Engineer: A lone histidine sits on a short helix at this site, with a lysine and a glutamate close by. The target is a bacterial rhodanese domain-containing protein, and the binder is a nanobody.

The target sequence is MITDATKNIRIVSTPEPEDLIIDVRHPSEVEELPLPLDTSIILQIPFFTLLEKLHELNPSQNYLIYCDKGVMSRLQANILWEKGFHKVGILKSPIN

The starting nanobody is EVQLQESGGGLVQAGGSLRLSCAASGSEGPLHFMGWYRQAPGKQREVVAVILLDGTTAYVDSVKGRFTISRDNAKNTVYLQMNSLKPEDTAVYYCNVRISVLAKRSEWGKGTLVTVSS

Predicted starting complex, target first:
């Protein structure tokens, strides 16, 4: 039985050079705790607007979805995958 | 069929400027996601800058303040203005664009070489 072989959403701590990070946190959370990744491209797309913005994103682009606790990033990554974004992953929080 | 044509590469001395263009022909309607990527010899291709249809931009940190991405929707063209060029910027630059909302496919250009001499 294939439990998630076709929906293999990677979880990583280190972005690759072609990864585009989507920070789905509320803007107030971003302002309070900026993501400390200065070698990556980061798009700020709050979770409550991401679905409406999917038509502007490139499904062929590698993405990593980020939030502080991992709950929202997992939900959003699954939504993107179901919408044809099969190169989506989850960026593990650098803060414990 | 959509075709992409990058142009504007060349040899330039450090501190100089170049403007790259990527024109898409054969597209019905505006392109949505447009991005510039680069690949130096022996390295992985990296994303340099992206621009969305609504004008939102993002840059890799190493080019912030020096490179500017822009678009002309009437011409389906994306630009990369590269100022204060450094030898580390030497690479083949590629554009990638989302051709259609429905197709969910993208197209790559053939690339344009930028060489920055010290």
């Amino acid at each position: 039985m294939i439990t998630d072989a076709t929906k293999n959403i990677r979880i990583v701590s280190t972005p690759e050079p072609e990864d585009l990070i989507i920070d789905v946190r509320h803007p107030s959370e971003v302002e309070e705790l900026p993501l400390p990744l200065d070698t990556s491209i980061i798009l700020q797309i709050p979770f409550f607007t991401l679905l409406e913005k999917l038509h502007e994103l490139n499904p062929s682009q590698n993405y990593l979805i980020y939030c502080d606790k991992g709950v929202m990033s997992r939900l959003q990554a699954n939504i993107l995958w179901e919408k044809g974004f099969h190169k989506v992953g989850i960026l593990k929080s650098p803060i414990n | 069929e959509v075709q992409l044509q990058e142009s504007g590469g060349g040899l330039v001395q450090a501190g100089g400027s170049l403007r790259l263009s990527c024109a898409a022909s054969g597209s019905e309607g505006p392109l949505h996601f447009m991005g510039w990527y680069r690949q130096a010899p022996g390295k992985q291709r990296e994303v340099v800058a992206v621009i969305l249809l609504d004008g939102t931009t993002a840059y890799v940190d190493s080019v912030k303040g020096r490179f500017t991405i822009s678009r002309d929707n009437a011409k389906n063209t994306v630009y990369l203005q590269m100022n204060s060029l450094k030898p580390e910027d030497t690479a083949v630059y590629y554009c990638n664009v989302r051709i259609s909302v429905l197709a969910k496919r993208s197209e790559w250009g053939k690339g344009t070489l930028v060489t920055v001499s010290s």

Numbering runs sequentially along each chain, with no antibody scheme. How do the two meet?

Analyst: Every structure and effect here comes from comparing computed models, with nothing measured. The nanobody's CDRs gather around that histidine, H55, its neighbors K53 and E56, and the loop from L57 to Q61. CDR1 and CDR2 also cover the target's strand residues L20 and L43, while the framework meets its P17, E18 and I41.

Engineer: What does the substitution S106L do in the nanobody's CDR3?

Analyst: It ranks lower than the starting design. The serine only grazes the target's N58 and S60, and with leucine the complex cannot be placed reliably. A larger, greasy side chain may be a poor match for that polar loop.

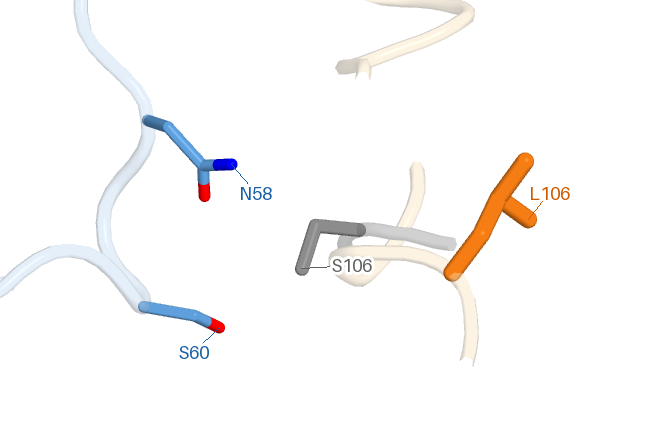
S106L near the target's N58 and S60, with the old side chain gray, the new one orange and target residues blue. Only one of the repeated predictions is pictured each time, with dashes for its possible hydrogen bonds; some don't hold up in repeat predictions, and the text doesn't count them.

Engineer: And L52K/D54R in CDR2, together with R105Y in CDR3?

Analyst: The predicted effect is strongly negative, with no dependable pose. In the starting design, L52 rests against the target's E56 and L57, D54 forms a salt bridge with its K53, and R105 skims its S60. Adding positive charges near that lysine could cause repulsion, though this step cannot separate the substitutions.

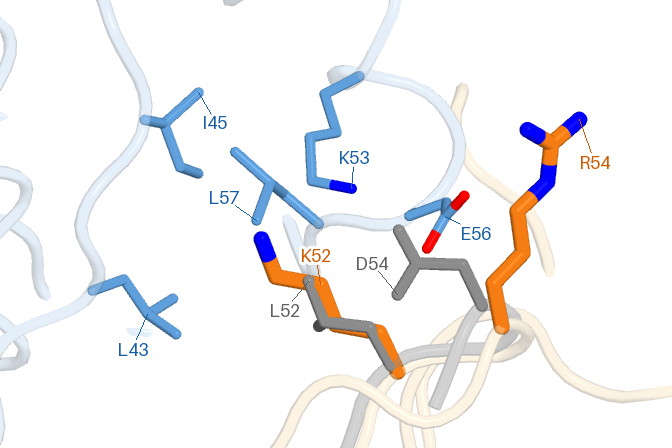
L52K and D54R laid onto the earlier pose, near the target's K53, E56 and L57.

Engineer: How about L102P in CDR3?

Analyst: It is expected to enhance affinity, and becomes the best design so far. Neither leucine nor proline touches the target consistently, so contacts do not explain the gain. Proline restricts the backbone and might steady a useful loop shape.

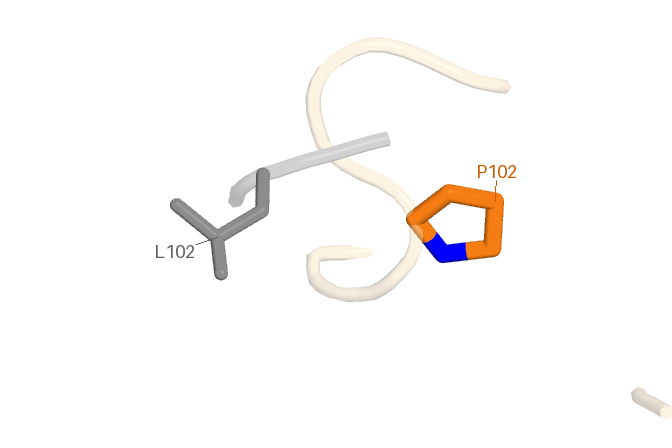
L102P with the old binder laid onto the new pose and no target residue close enough to draw.

Engineer: With P102 carried forward, what happens with F33Q in CDR1?

Analyst: The calculation disfavors it. Phenylalanine lies against the target's L20, L57 and N58, whereas glutamine hydrogen-bonds to the target's Y63 and N58 backbone. Some packing shifts elsewhere too. The new bonds apparently do not make up for losing nonpolar cover over the leucines.

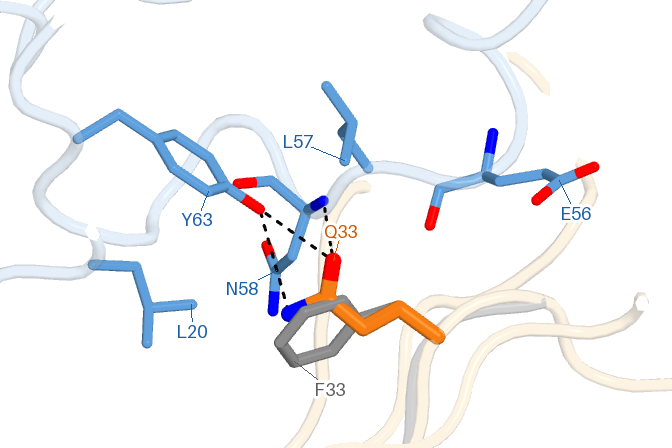
F33Q among the target's L20, L57, N58 and Y63.

Engineer: What about H32N/D54G/K104G, spread across the CDRs?

Analyst: This ranks below the best design so far. Asparagine 32 keeps the histidine's hydrogen bond to the target's H55 backbone, and glycine 104 brushes the target's P59 and S60. Glycine 54 gains a backbone bond to the target's E56, while the binder's L53 loses its own. The salt bridge to the target's K53 also goes, a plausible cost that is not isolated here.

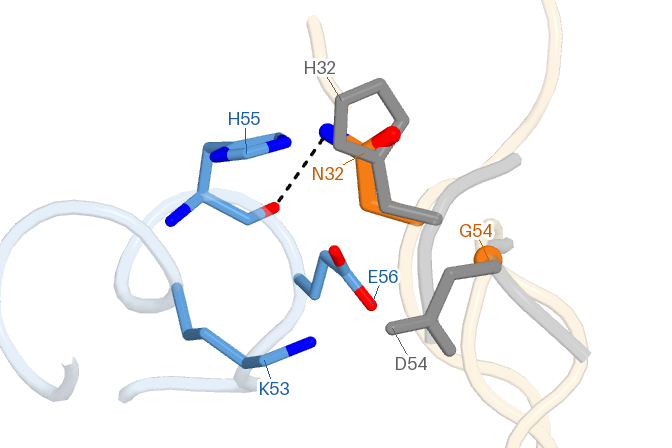
H32N and D54G beside the target's K53, H55 and E56.

Engineer: Does V101G in CDR3 change anything?

Analyst: The predicted effect is about neutral, so it is not kept. Neither residue has a lasting contact with the target, and the valine side chain seems dispensable.

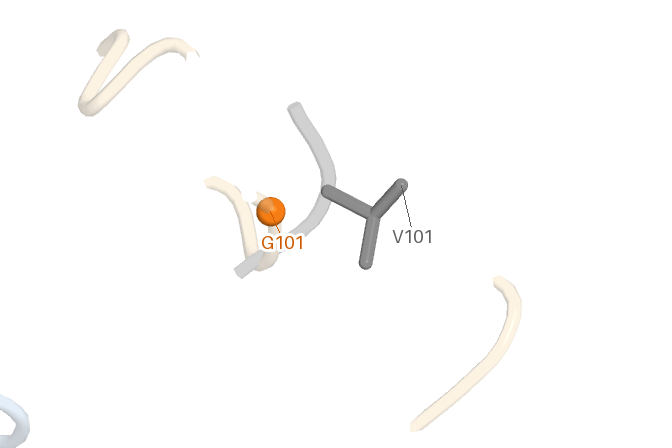
V101G, with no target residue near enough to draw.

Engineer: And S100W, next door?

Analyst: It is expected to reduce affinity sharply. Neither serine nor tryptophan engages the target steadily, and the binder's H32 loses its packing against the target's E56. That hardly accounts for so large a drop. The bulky ring may disturb the shape of CDR3.

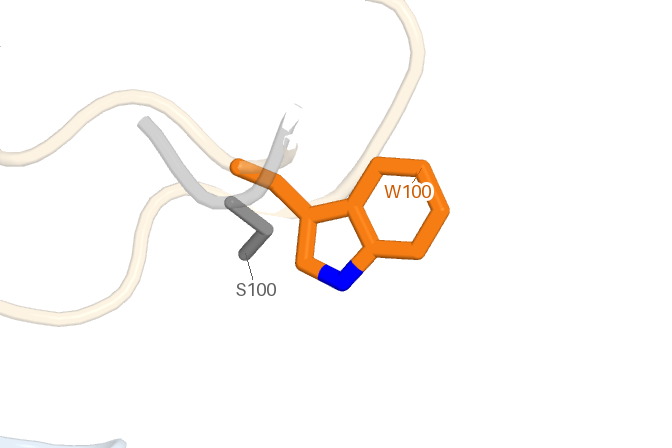
S100W, with no target residue within drawing range.

Engineer: What comes of V50A in CDR2?

Analyst: It ranks far lower. Valine nestles against L20 and I41 on the target's strands, and with alanine no convincing arrangement emerges. Trimming the side chain probably leaves a gap over this hydrophobic patch.

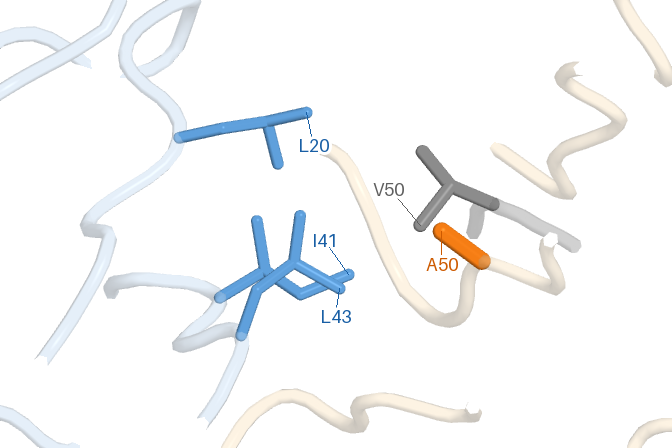
V50A facing the target's L20, I41 and L43.

Engineer: How does F33Q/T56I/I99A fare?

Analyst: It is strongly disfavored, and the binder's placement becomes uncertain. It gives up the phenylalanine over the target's leucines, a threonine that grazes the target's L43 and K53, and an isoleucine without steady target contact. F33Q alone costs less, so the other substitutions seem to add to the penalty, individually or in combination.

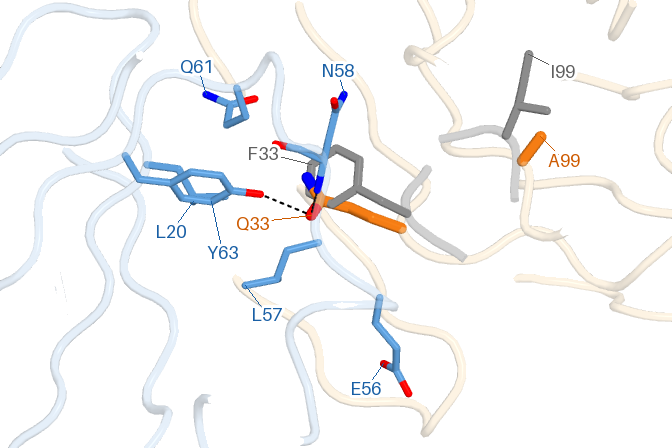
F33Q and I99A, with the target's L20, L57, N58 and Y63.

Engineer: And A58N in CDR2?

Analyst: The predicted effect is very negative. Alanine sits lightly against the target's I41, I42 and L43, while the asparagine variant has no trustworthy pose. A larger, polar amide probably fits badly against this nonpolar strand.

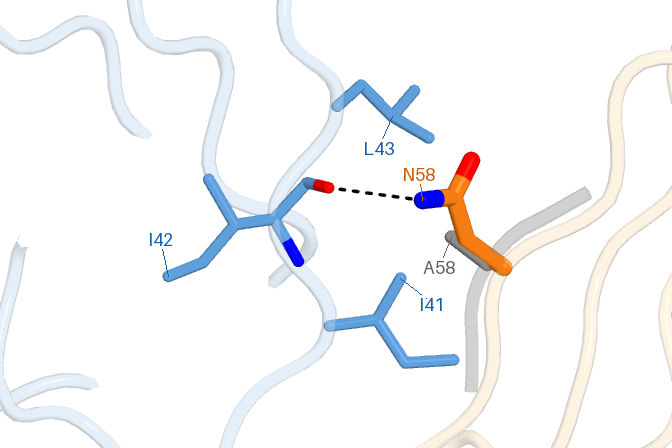
A58N alongside the target's I41, I42 and L43.

Engineer: What does H32N/T56I/V101G give?

Analyst: It ranks lower. Asparagine 32 retains the bond to the target's H55 backbone and the contact with its E56, but stops packing against H55. Isoleucine 56 is as marginal a contact as threonine, and position 101 stays uninvolved. V101G is neutral alone, which points tentatively to the other substitutions.

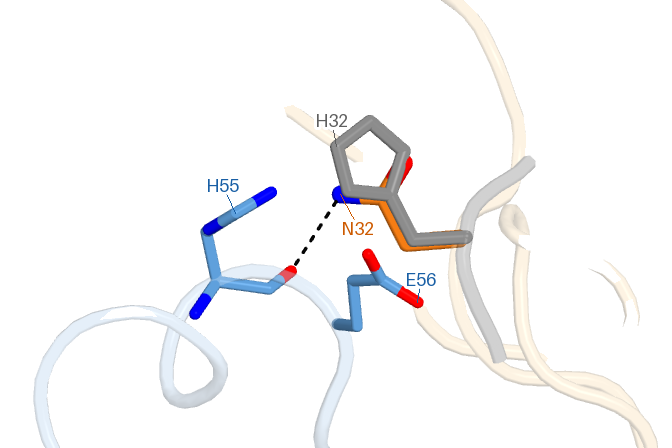
H32N next to the target's H55 and E56.

Engineer: And the related set H32N/V101G/K104G?

Analyst: It ranks about level with the best design so far and is not adopted. Asparagine 32 makes the same contacts as in the previous step, glycine 104 just reaches the target's P59, and the binder's L52 slips off the target's E56. So asparagine is tolerable in this company. The difference between these steps could reflect a cost of T56I, a benefit of K104G, or both.

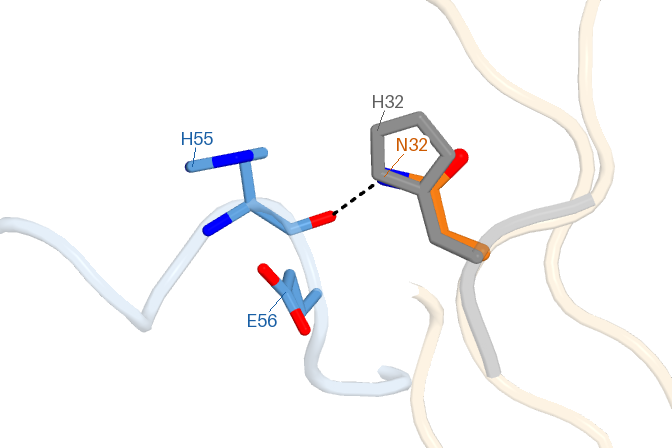
H32N in this combination, with the target's H55 and E56.

Engineer: What about L53W/Y59R in CDR2, plus R98K in CDR3?

Analyst: Affinity is expected to fall steeply, and no pose is well supported. Beforehand, the binder's L53 bonds through its backbone to the target's E56, and Y59 skirts the target's S40 and I41. R98 hydrogen-bonds to the target's backbone at L54, H55 and L57. Added bulk or charge in CDR2 might upset the fit, but no single substitution can be blamed.

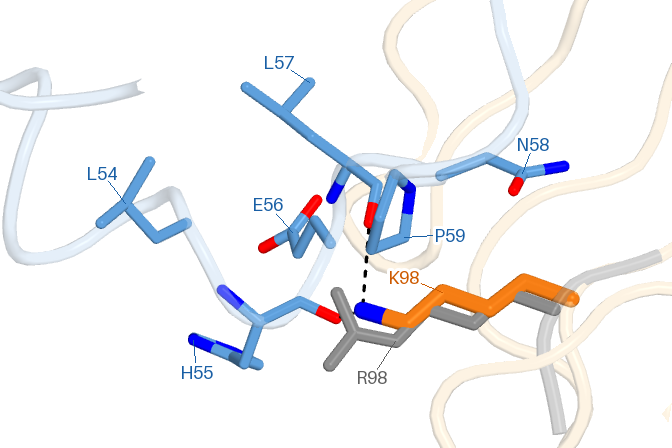
R98K beside the target's stretch from L54 to P59.

Engineer: How does L52Y/Y59W/K104M compare?

Analyst: It ranks much lower, without a settled binding position. L52 normally leans on the target's E56, Y59 lies at the fringe, and K104 has no regular partner. Larger aromatic rings may crowd CDR2, though their separate effects are unknown.

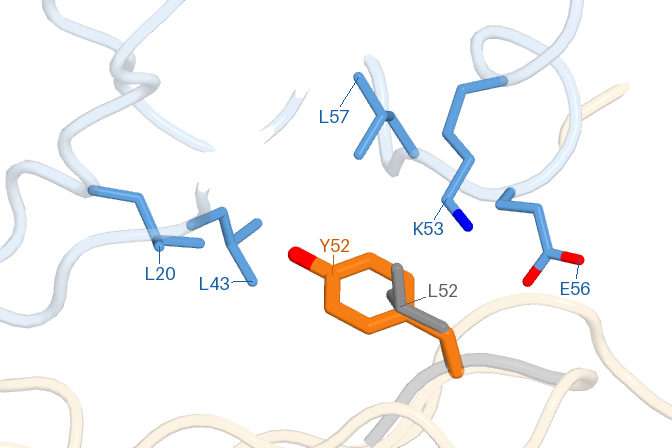
L52Y laid onto the earlier pose, near the target's L20, L43, K53, E56 and L57.

Engineer: And F33M/R98K/K104G?

Analyst: The calculation favors it, making it the best design so far. Methionine 33 gives up the ring's contacts with the target's L20 and N58, but still covers its L57 and adds a backbone-to-backbone hydrogen bond with its E56. Lysine 98 keeps only the H55 bond from arginine's set, and lies along the target's L57, N58 and P59. Glycine 104 lightly touches that P59.

Elsewhere, the binder's S106 gains a hydrogen bond to the target's N58, its L52 moves from the target's E56 to L57, and its A58 packs against the target's I41. Flexible side chains may let the surfaces settle together, but the credit belongs to the whole set.

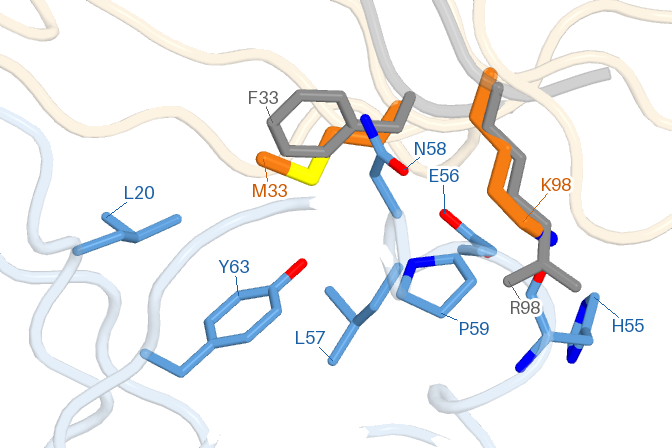
R98K and F33M around the target's H55, E56, L57, N58 and P59.

Engineer: With those carried forward, what does D54N do in CDR2?

Analyst: Its predicted effect is strongly negative. Aspartate pairs with the target's K53, despite the like charge of E56 nearby, while asparagine hardly reaches either. The binder's A58 also loses its strand packing and S106 its hydrogen bond, despite some new contacts elsewhere. Since the two side chains are similar in size, the negative charge appears to be what matters.

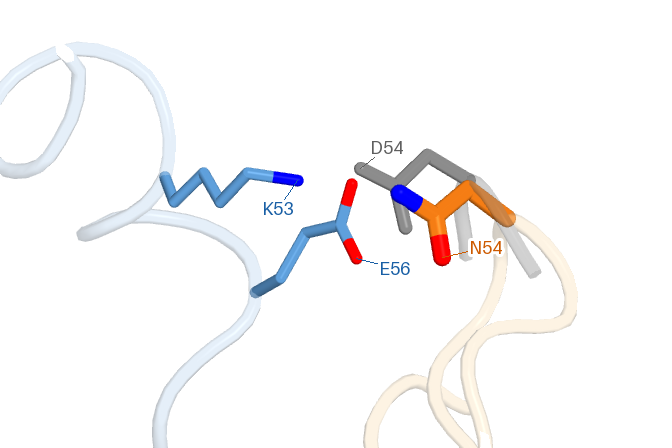
D54N near the target's K53 and E56.

Engineer: What follows from D54H/N96R/G104D?

Analyst: It is heavily disfavored, and the models offer no reliable complex. It removes the aspartate that pairs with the target's K53, replaces the CDR3 asparagine that bonds to the target's N58, and puts a charge near its P59. The drop fits the other losses of D54, although any of these substitutions could contribute.

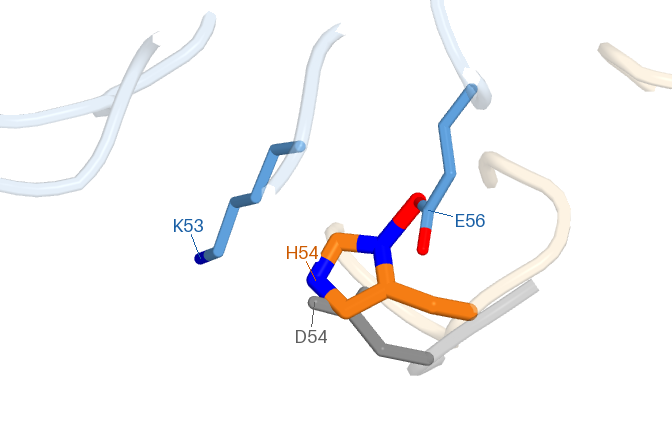
D54H close to the target's K53 and E56.

Engineer: And T57G/K98V/S106T?

Analyst: This is expected to reduce affinity greatly. Valine 98 touches only the target's N58, losing the bond to its H55 backbone and the packing on its L57 and P59. Threonine 106 touches that N58 without serine's hydrogen bond, and glycine 57 loses a faint contact with the target's L43. The binder's M33, Q44 and R45 shed packing too. Lost reach and hydrogen bonding may together loosen the interface.

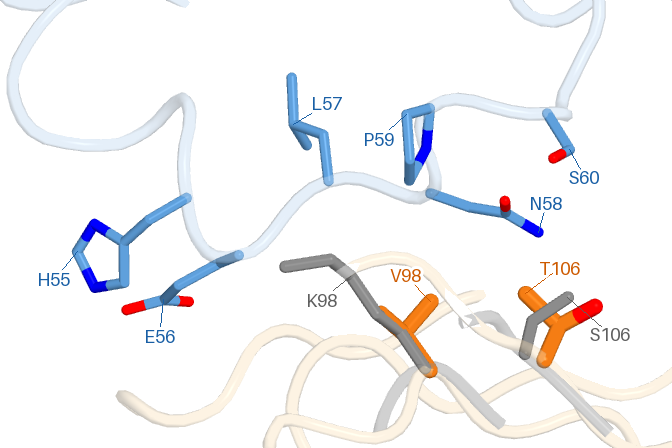
K98V and S106T along the target's stretch from H55 to S60.

Engineer: What about L52N/Y59F/G104L?

Analyst: It ranks far below the best design so far, with no credible pose. Position 52 trades a leucine against the target's L57 for a polar amide, position 59 loses a hydroxyl, and position 104 gains bulk near the target's P59. Lost hydrophobic contact or crowding could each be responsible.

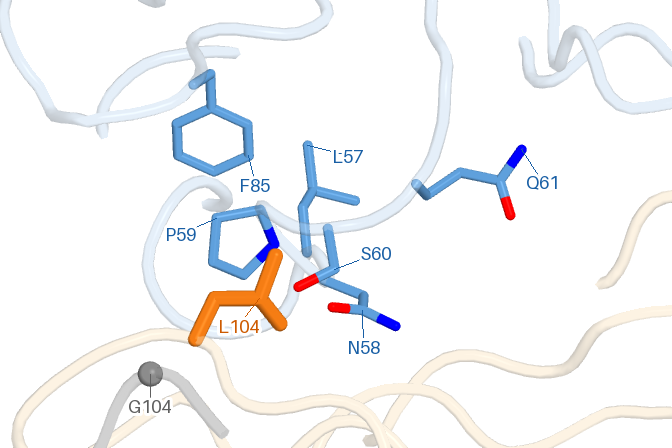
G104L laid onto the earlier pose, near the target's loop from L57 to Q61 and its F85.

Engineer: Which design comes out best overall?

Analyst: The one carrying F33M/R98K/L102P/K104G. It ranks far above the start, and its predicted interface is moderately confident.

Its sequence is EVQLQESGGGLVQAGGSLRLSCAASGSEGPLHMMGWYRQAPGKQREVVAVILLDGTTAYVDSVKGRFTISRDNAKNTVYLQMNSLKPEDTAVYYCNVKISVPAGRSEWGKGTLVTVSS

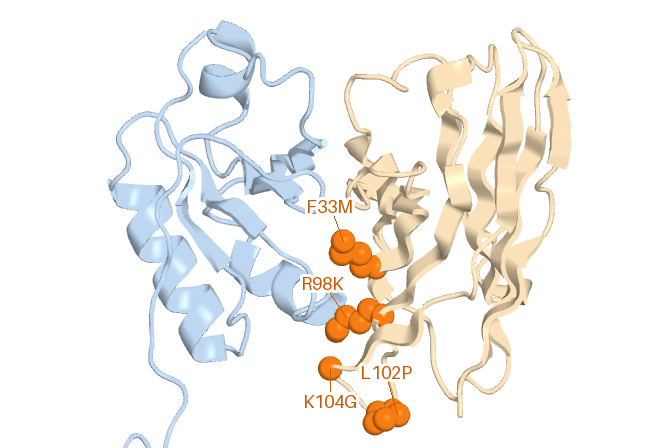
The final complex, with the target pale blue, the binder pale orange and the side chains that differ from the start as orange spheres.

Engineer: So what does this target want from a binder?

Analyst: The predictions favor a negative charge at binder position 54, facing the target's K53, and nonpolar cover for its strands, with valine at 50 and a small alanine at 58. Around the target's L57, they favor hydrophobic residues, methionine at 33 and leucine at 52, although 52 never changes alone.

The target's H55 backbone takes hydrogen bonds from the binder's H32 and a long, basic side chain at 98, while its N58 pairs with the small polar N96 and S106. The best-ranked CDR3 also has proline at 102 and glycine at 104. Framework contacts with the target's P17, E18 and Q61 persist, but no substitution tests them.

The calculations advise against neutralizing 54, shrinking 50, putting glutamine at 33 or asparagine at 58, and adding bulk at 100 or 106.